The site on small ribosomal subunit protein bS20 from Actinomycetes poses a mixed chemical problem. Its helices are crowded with arginines and lysines, interspersed with nonpolar side chains, so a binder has to cover hydrophobic surface without burying unpaired charge.

Target sequence: MANIKSQKKRVLTNEKRRQRNQAIRSAVRTEIRKFREAVASGDKAAAEAQLRVASRAMDKAVTKGVFHRNNGANKKSKMANAFNKMS

Starting antibody Fv: VH: QVQLQESGAGLVKPSETLSLTCGVAGGSISGYWWSWIRQPPGKGLEWIGEILYTGVTNYNPSLKSRVTISVDTSKSQFSLKLSSVTAADTAVYYCARGGSGGGLSPSPYYWGQGTLVTVSS VL: DIQMTQSPSILSASVGDRVTITCRASQSIDGDLAWYQQKPGKAPTLVIYDADKLQSGVPSRFSGTESGTEFTLTISSLQPDDFATYYCQQSDIDTSTFGQGTKLEIK

In silico complex, binder last:
Amino acid sequence: MANIKSQKKRVLTNEKRRQRNQAIRSAVRTEIRKFREAVASGDKAAAEAQLRVASRAMDKAVTKGVFHRNNGANKKSKMANAFNKMS
Amino acid sequence: QVQLQESGAGLVKPSETLSLTCGVAGGSISGYWWSWIRQPPGKGLEWIGEILYTGVTNYNPSLKSRVTISVDTSKSQFSLKLSSVTAADTAVYYCARGGSGGGLSPSPYYWGQGTLVTVSS
Amino acid sequence: DIQMTQSPSILSASVGDRVTITCRASQSIDGDLAWYQQKPGKAPTLVIYDADKLQSGVPSRFSGTESGTEFTLTISSLQPDDFATYYCQQSDIDTSTFGQGTKLEIK
């Protein structure tokens, strides 16, 4: 009979990881949404500041394995391009 | 309450330019992304592109070479031009604005009623 | 570019059924994921935004979930008003893509 105690520990560990990853995803999406809002406002200084914050959040999420490195690089490039289109 | 209404010619000849205007009433054009979406009869939705009140645009890559979206803030209008049309461009065209969850989401919440544009000789 | 694949293309169901419509992204998304309901001859209406947030005025029997690259729209107890076509939409910084749609028909 498989070790029921080991299975329960594995389920709890997987749930903890899922919750952490979802929180990291949610935090990244929040910072990207704030960047979109700053761009839409026309405030270039605010958008530049938020570009840095959102880029750092994405880099951290990539380091933690929540997003693939290529997705992170692509997203940062898209945000930079959106910022450069301002004005 | 924001209201959107498409207007323009309902019949366009092949190889010519499809031209539509969306009138915006009951709200500010500033601070939002404004979108064009189309739906060929009996088919699914296709995103055409979007414009910010400042004139910044994003286009569907498959349509980008033929699409121009512009905005006139003084008239509270934005427009679509699609060049070199064929029968495949026959569709209901919608204008839309994002607004879900309190603002700047690109997900359209306010939609016009749509206007059918037929490309035919 | 991100492809959004909806399944099933057509779903037949009865009033009172629990139904689930799935939309799968070709890669991880960090943008907005929305669900729309469209009835014949009418513009789409927003049901779910940000993957799992219910739009104001939408009945609580609608819900959205996200797991990895898979997103679902669930109607817990189907009502006559719910027979329609449903679309998912992902929105990125500079592009947006709709799924191909799911027609929910009366059985």

All structures and effects on binding described here are predictions, not measurements. Numbering runs sequentially along each chain, and residues without a VH or VL label belong to the target. Each variant is built on and compared with the template, the best design so far.

At the start, the VL loops face Arg29, Arg33, Lys75 and Lys78, while the VH loops meet Arg36, Ala40, Ser41 and Lys85.

## VH G31F with VL I93Y

The predicted effect of VH G31F with VL I93Y on binding is strongly unfavorable. In the template, VH Gly31 in CDR-H1 grazes Ala40, and VL Ile93 in CDR-L3 rests against Lys78 and Met79. The variant cannot be placed reliably on the target. Either aromatic ring might crowd the interface, but their effects cannot be separated. Neither change is kept.

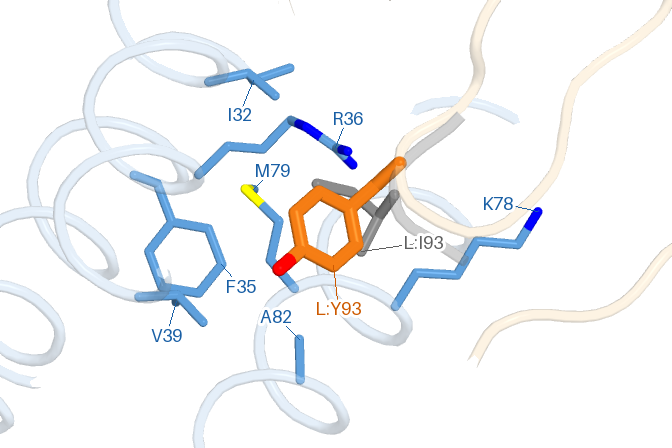
VL I93Y, with the old side chain in gray, the new one in orange, and target residues including Ile32, Phe35, Lys78 and Met79 in blue. Throughout, dashed lines are the polar contacts of just the one model drawn; only those that persist from model to model count as bonds in the text.

## VH T57E

When VH T57E is introduced into the template, predicted binding is essentially unchanged. VH Thr57 in CDR-H2 hydrogen-bonds to Lys85 through its backbone, whereas glutamate only brushes that lysine and forms no salt bridge. VH Tyr53 gains packing and a hydrogen bond at Ala40, which may compensate. The template keeps threonine.

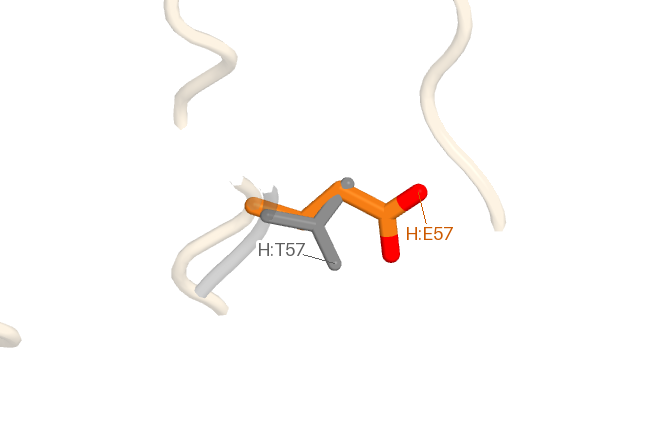
VH T57E, with no target residue near enough to draw.

## VL D30W with VL G31D

For the VL D30W and G31D variant, modelled binding stays about the same. VL Asp30 in CDR-L1 lies against Ile32, Met58 and Phe67 and forms a salt bridge with Lys75. Tryptophan leans on Arg29 instead, while the new VL Asp31 takes over the Ile32 contact and the Lys75 bridge and adds a backbone hydrogen bond to Arg33. The loop seems able to supply its carboxylate from either position. The pair is not carried forward.

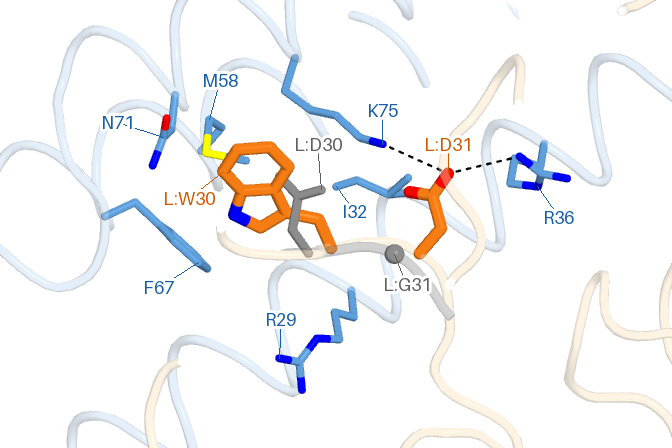
VL D30W and G31D among target residues including Arg29, Ile32, Met58, Phe67 and Lys75.

## VL S28G

The computed effect of VL S28G on binding is close to null. VL Ser28 in CDR-L1 makes only glancing contact with Phe67 and Asn71, and glycine has no lasting contact. The hydroxyl appears to contribute little, and the template stays as it is.

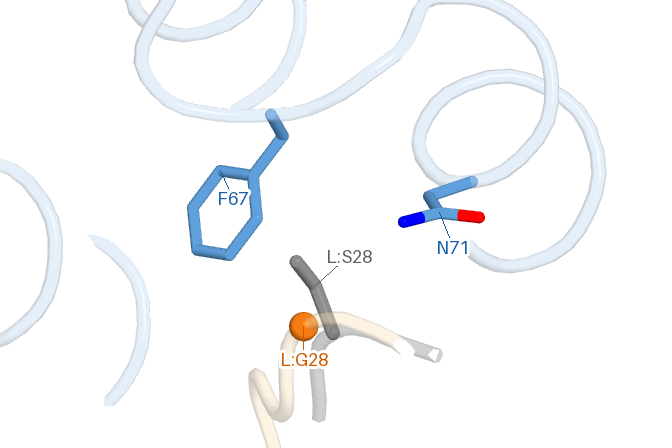
VL S28G beside Phe67 and Asn71.

## VL D94S

When VL D94S enters the template, predicted binding is weakened. VL Asp94 in CDR-L3 packs against Lys78 and pairs with its charge, while neutral serine scarcely reaches it. The lost salt bridge is the likely cost, and a new hydrogen bond from VH Tyr53 to the Ala40 backbone apparently cannot repay it. Aspartate stays.

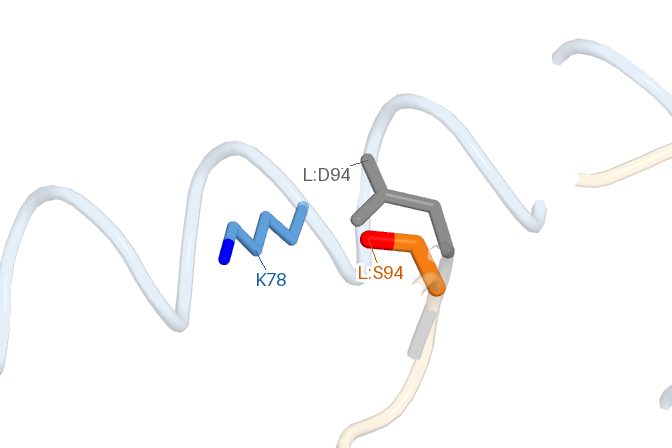
VL D94S beside Lys78.

## VH L104P

For the VH L104P variant, binding is expected to persist about unchanged. VH Leu104 in CDR-H3 only skims Glu37, and proline makes no stable contact. VH Pro106 shifts from Arg36 to Arg33, while VH Tyr53 and VL Gln27 gain hydrogen bonds to the Ala40 backbone and Asn71, respectively. The rearrangement seems an even trade and is not adopted.

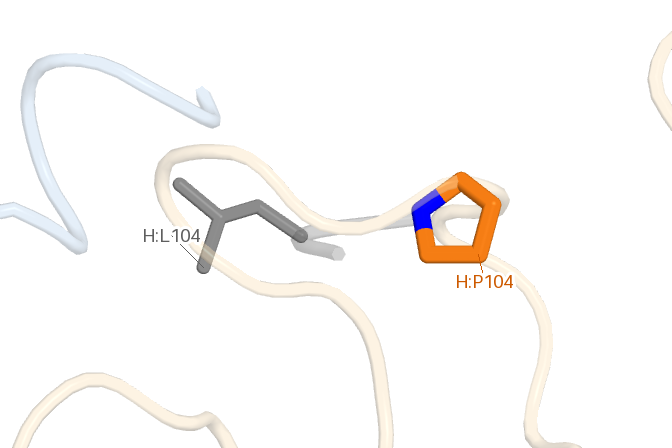
VH L104P, with the old binder laid onto the new pose and no target residue near enough to draw.

## VL G31K

The prediction for VL G31K is a strongly unfavorable effect on binding. VL Gly31 in CDR-L1 sits just within reach of Arg29. The lysine variant has no dependable bound structure, so contacts cannot explain the loss. Repulsion from nearby arginines is plausible, since aspartate is tolerated here alongside VL D30W. Glycine is retained.

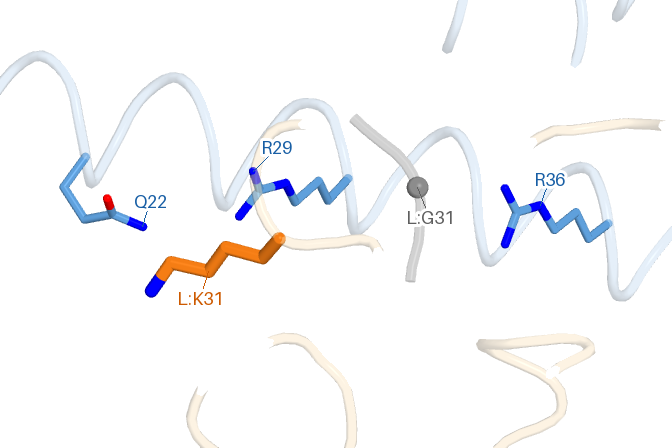
VL G31K laid onto the earlier design's pose, with Gln22, Arg29 and Arg36.

## VH V56W

With VH V56W in the template, computed binding is weakened. VH Val56 in CDR-H2 nestles against Lys85, and the placement of the tryptophan variant is uncertain. An indole may be too large for a space that suits a short branched side chain, though no contacts confirm this. Valine stays.

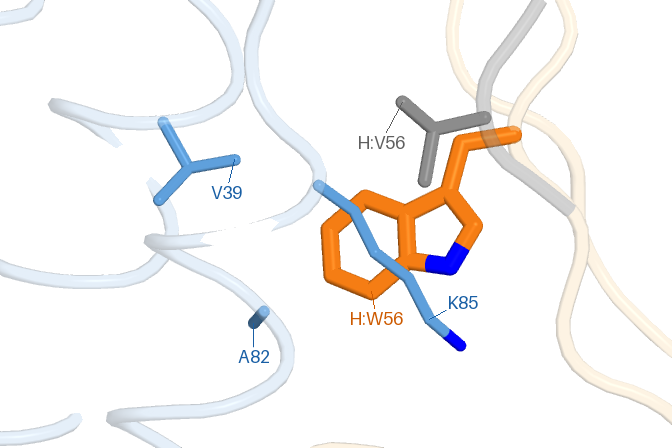
VH V56W near Val39, Ala82 and Lys85.

## VH Y53H

For the VH Y53H variant, predicted binding improves. VH Tyr53 in CDR-H2 hydrogen-bonds to the Ser41 backbone, whereas histidine merely brushes Ala40. The gains lie elsewhere: the backbones of VH Gly103 and VL Gly31 bond to Glu37 and Arg29, respectively, and VH Pro106 packs against Arg33. The smaller ring may let the whole Fv settle better along this helix. This variant becomes the template.

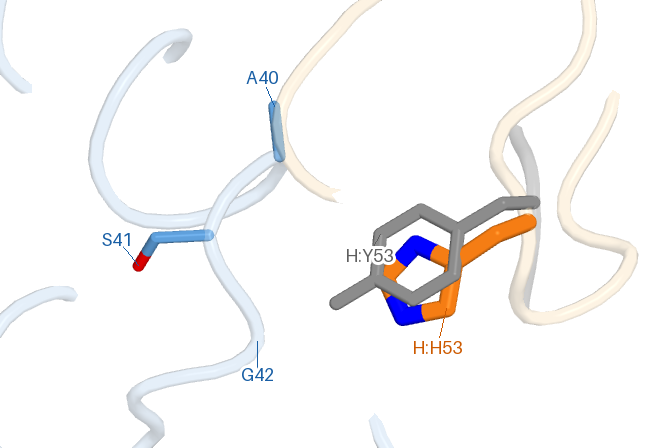
VH Y53H beside Ala40, Ser41 and Gly42.

## VH H53Y with VH S105W

The modelled effect of VH H53Y with S105W on binding is unfavorable. VH Ser105 in CDR-H3 has no regular partner, while tryptophan spreads over Ile32, Arg33 and Arg36, and the restored tyrosine bonds to the Ala40 backbone. However, VH Leu52 loses its packing with Val39, as does VH Pro106 with Arg33. Giving up histidine plausibly contributes to the decline, leaving the tryptophan's own effect unknown. Both changes are dropped.

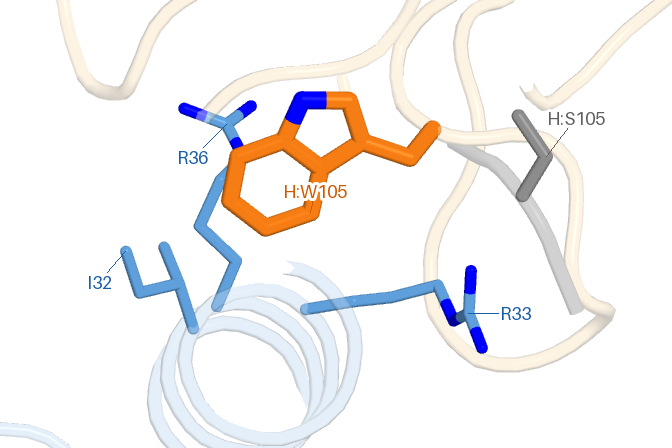
VH S105W with Ile32, Arg33 and Arg36.

## VH G102A with VL D30R

When VH G102A and VL D30R are introduced together, predicted binding is weakened. Arginine hydrogen-bonds to Asn71 and Asn74, but it replaces the aspartate's Lys75 salt bridge with a positive charge close to Lys75 and Lys78. In CDR-H3, alanine loses the light touch of VH Gly102 on Glu37, and the VH Gly103 hydrogen bond to that residue disappears. Either change could be responsible, and neither is kept.

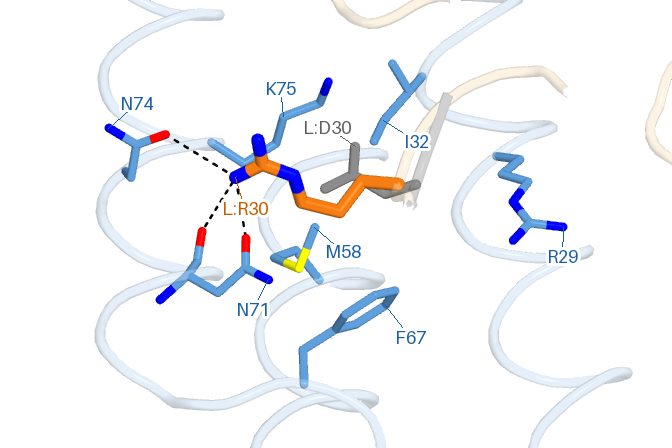
VL D30R among target residues including Met58, Phe67, Asn71, Asn74 and Lys75.

## VH G98P with VH L104Q

For the VH G98P and L104Q variant, binding is expected to improve. VH Leu104 has no consistent contact in this template, but glutamine lies against Glu37 and hydrogen-bonds to it through its own backbone. VH position 98 does not engage the target as either glycine or proline, although proline could stiffen the base of CDR-H3. The credit belongs to the pair, and both changes join the template.

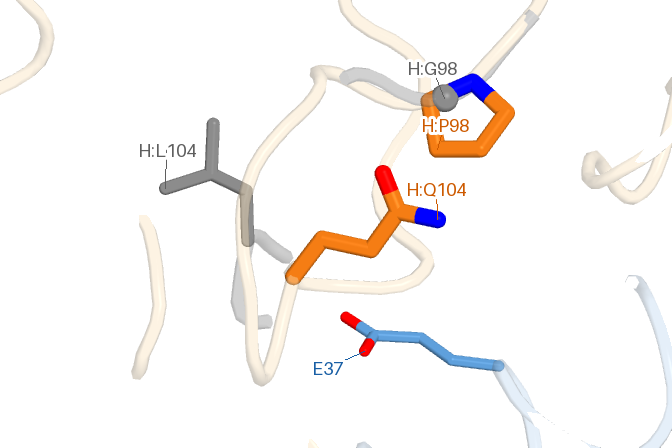
VH L104Q and G98P, shown with Glu37.

## VL G31A

The predicted effect of VL G31A on binding is roughly neutral. VL Gly31 now makes a backbone hydrogen bond to Arg29, which alanine reduces to a faint contact. The backbone bond between VH Gly31 and Ala40 also goes. The contacts do not show why these losses cost so little, but a methyl group appears tolerable where lysine is not. The template keeps glycine.

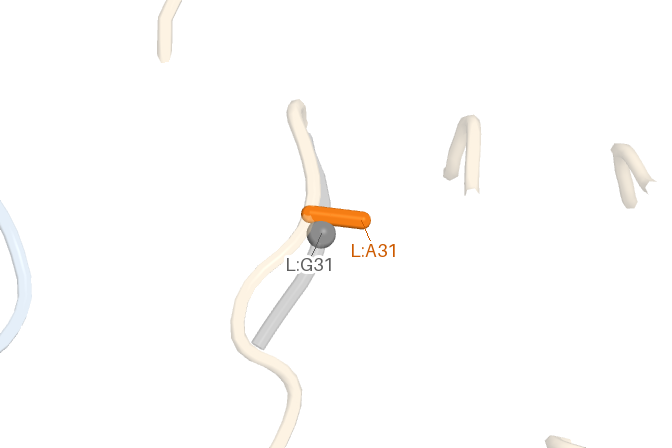
VL G31A, with no target residue close enough to show.

## VH W33F

When VH W33F is made in the template, computed binding is left essentially unchanged. VH Trp33 in CDR-H1 rests on Arg36 and hydrogen-bonds to its backbone. Phenylalanine cannot donate that bond but packs against Arg36 and Ala40. Elsewhere, VH Pro106 gains contact with Arg36, VL Ile93 trades Lys75 for Phe35, and VH Gly31 loses its bond to Ala40. Aromatic packing may matter more here than the indole's hydrogen bond. Tryptophan stays.

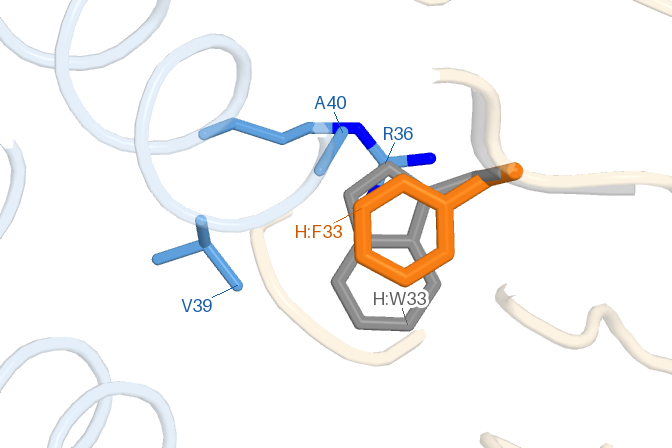
VH W33F with Arg36, Val39 and Ala40.

## VH H53E

For the VH H53E variant, predicted binding deteriorates sharply. VH His53 lightly touches Ala40 and Ser41 at the end of a helix, and the glutamate variant yields no trustworthy pose. Exposed backbone carbonyls make a helix's C-terminal end a poor place for negative charge, which may explain the result. Histidine is retained.

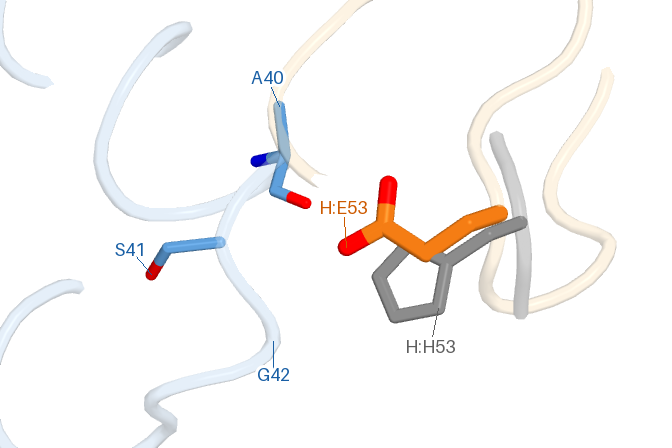
VH H53E laid onto the earlier design's pose, with Ala40, Ser41 and Gly42.

## VH L52T

The computed effect of VH L52T on binding is favorable. VH Leu52 in CDR-H2 covers Val39 and Ala40, while threonine keeps only Ala40. VH Trp33 and VH Val56 now pack against Val39, and VH His53 hydrogen-bonds to the Ala40 backbone. The shorter side chain probably lets its neighbors close in. The change is carried forward.

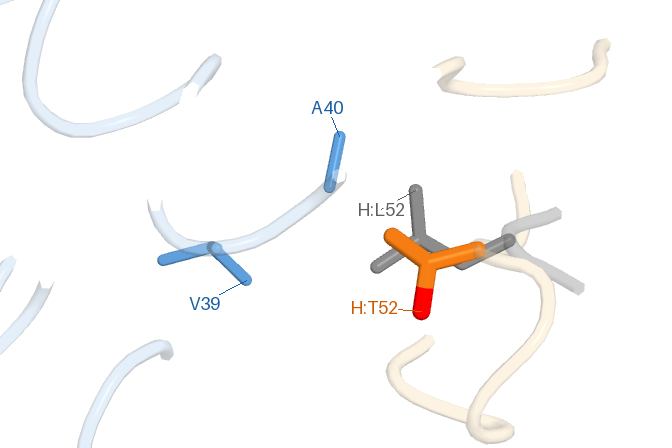
VH L52T beside Val39 and Ala40.

## What the predictions favor

The best design carries VH L52T, Y53H, G98P and L104Q. Its predicted binding is far better than that of the starting Fv, and its interface is modelled with confidence.

Final sequence: VH: QVQLQESGAGLVKPSETLSLTCGVAGGSISGYWWSWIRQPPGKGLEWIGEITHTGVTNYNPSLKSRVTISVDTSKSQFSLKLSSVTAADTAVYYCARPGSGGGQSPSPYYWGQGTLVTVSS VL: DIQMTQSPSILSASVGDRVTITCRASQSIDGDLAWYQQKPGKAPTLVIYDADKLQSGVPSRFSGTESGTEFTLTISSLQPDDFATYYCQQSDIDTSTFGQGTKLEIK

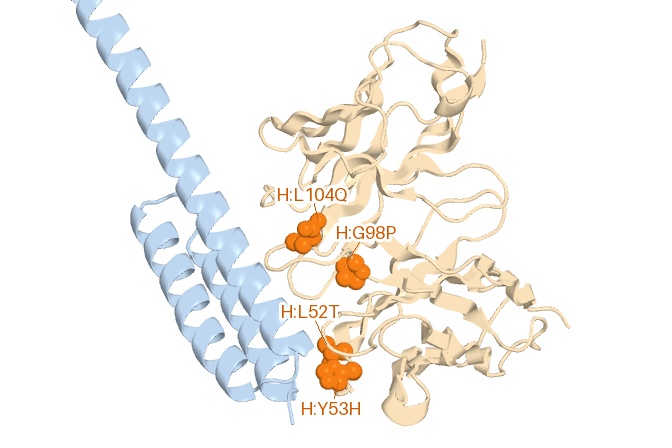
The whole final complex, with the target in pale blue, the binder in pale orange and side chains that differ from the start as orange spheres.

On VL, the predictions favor carboxylates opposite the target's basic residues: VL Asp30 at Lys75, VL Asp32 and VL Asp50 at Arg33, VL Asp92 at Lys75 and Lys78, and VL Asp94 at Lys78. Only the last is tested by a single change. VL Ile93 supplies aliphatic packing against Ile32, Met79 and those lysines.

On VH, they favor close fit and hydrogen bonds involving backbone. An aromatic ring at VH 33 covers Arg36, and compact VH Thr52, VH His53 and VH Val56 fit around Val39, Ala40 and Ser41, with the valine also reaching Lys85 and Met86. CDR-H3 does best with VH Pro98 and VH Gln104 together, presenting its backbone to Arg33 and Glu37.

The predictions argue against positive charge in CDR-L1, loss of the acid at VL 94, glutamate at VH 53, and bulkier side chains at VH 52, 53 and 56. Aromatic rings placed together at VH 31 and VL 93 are also best avoided.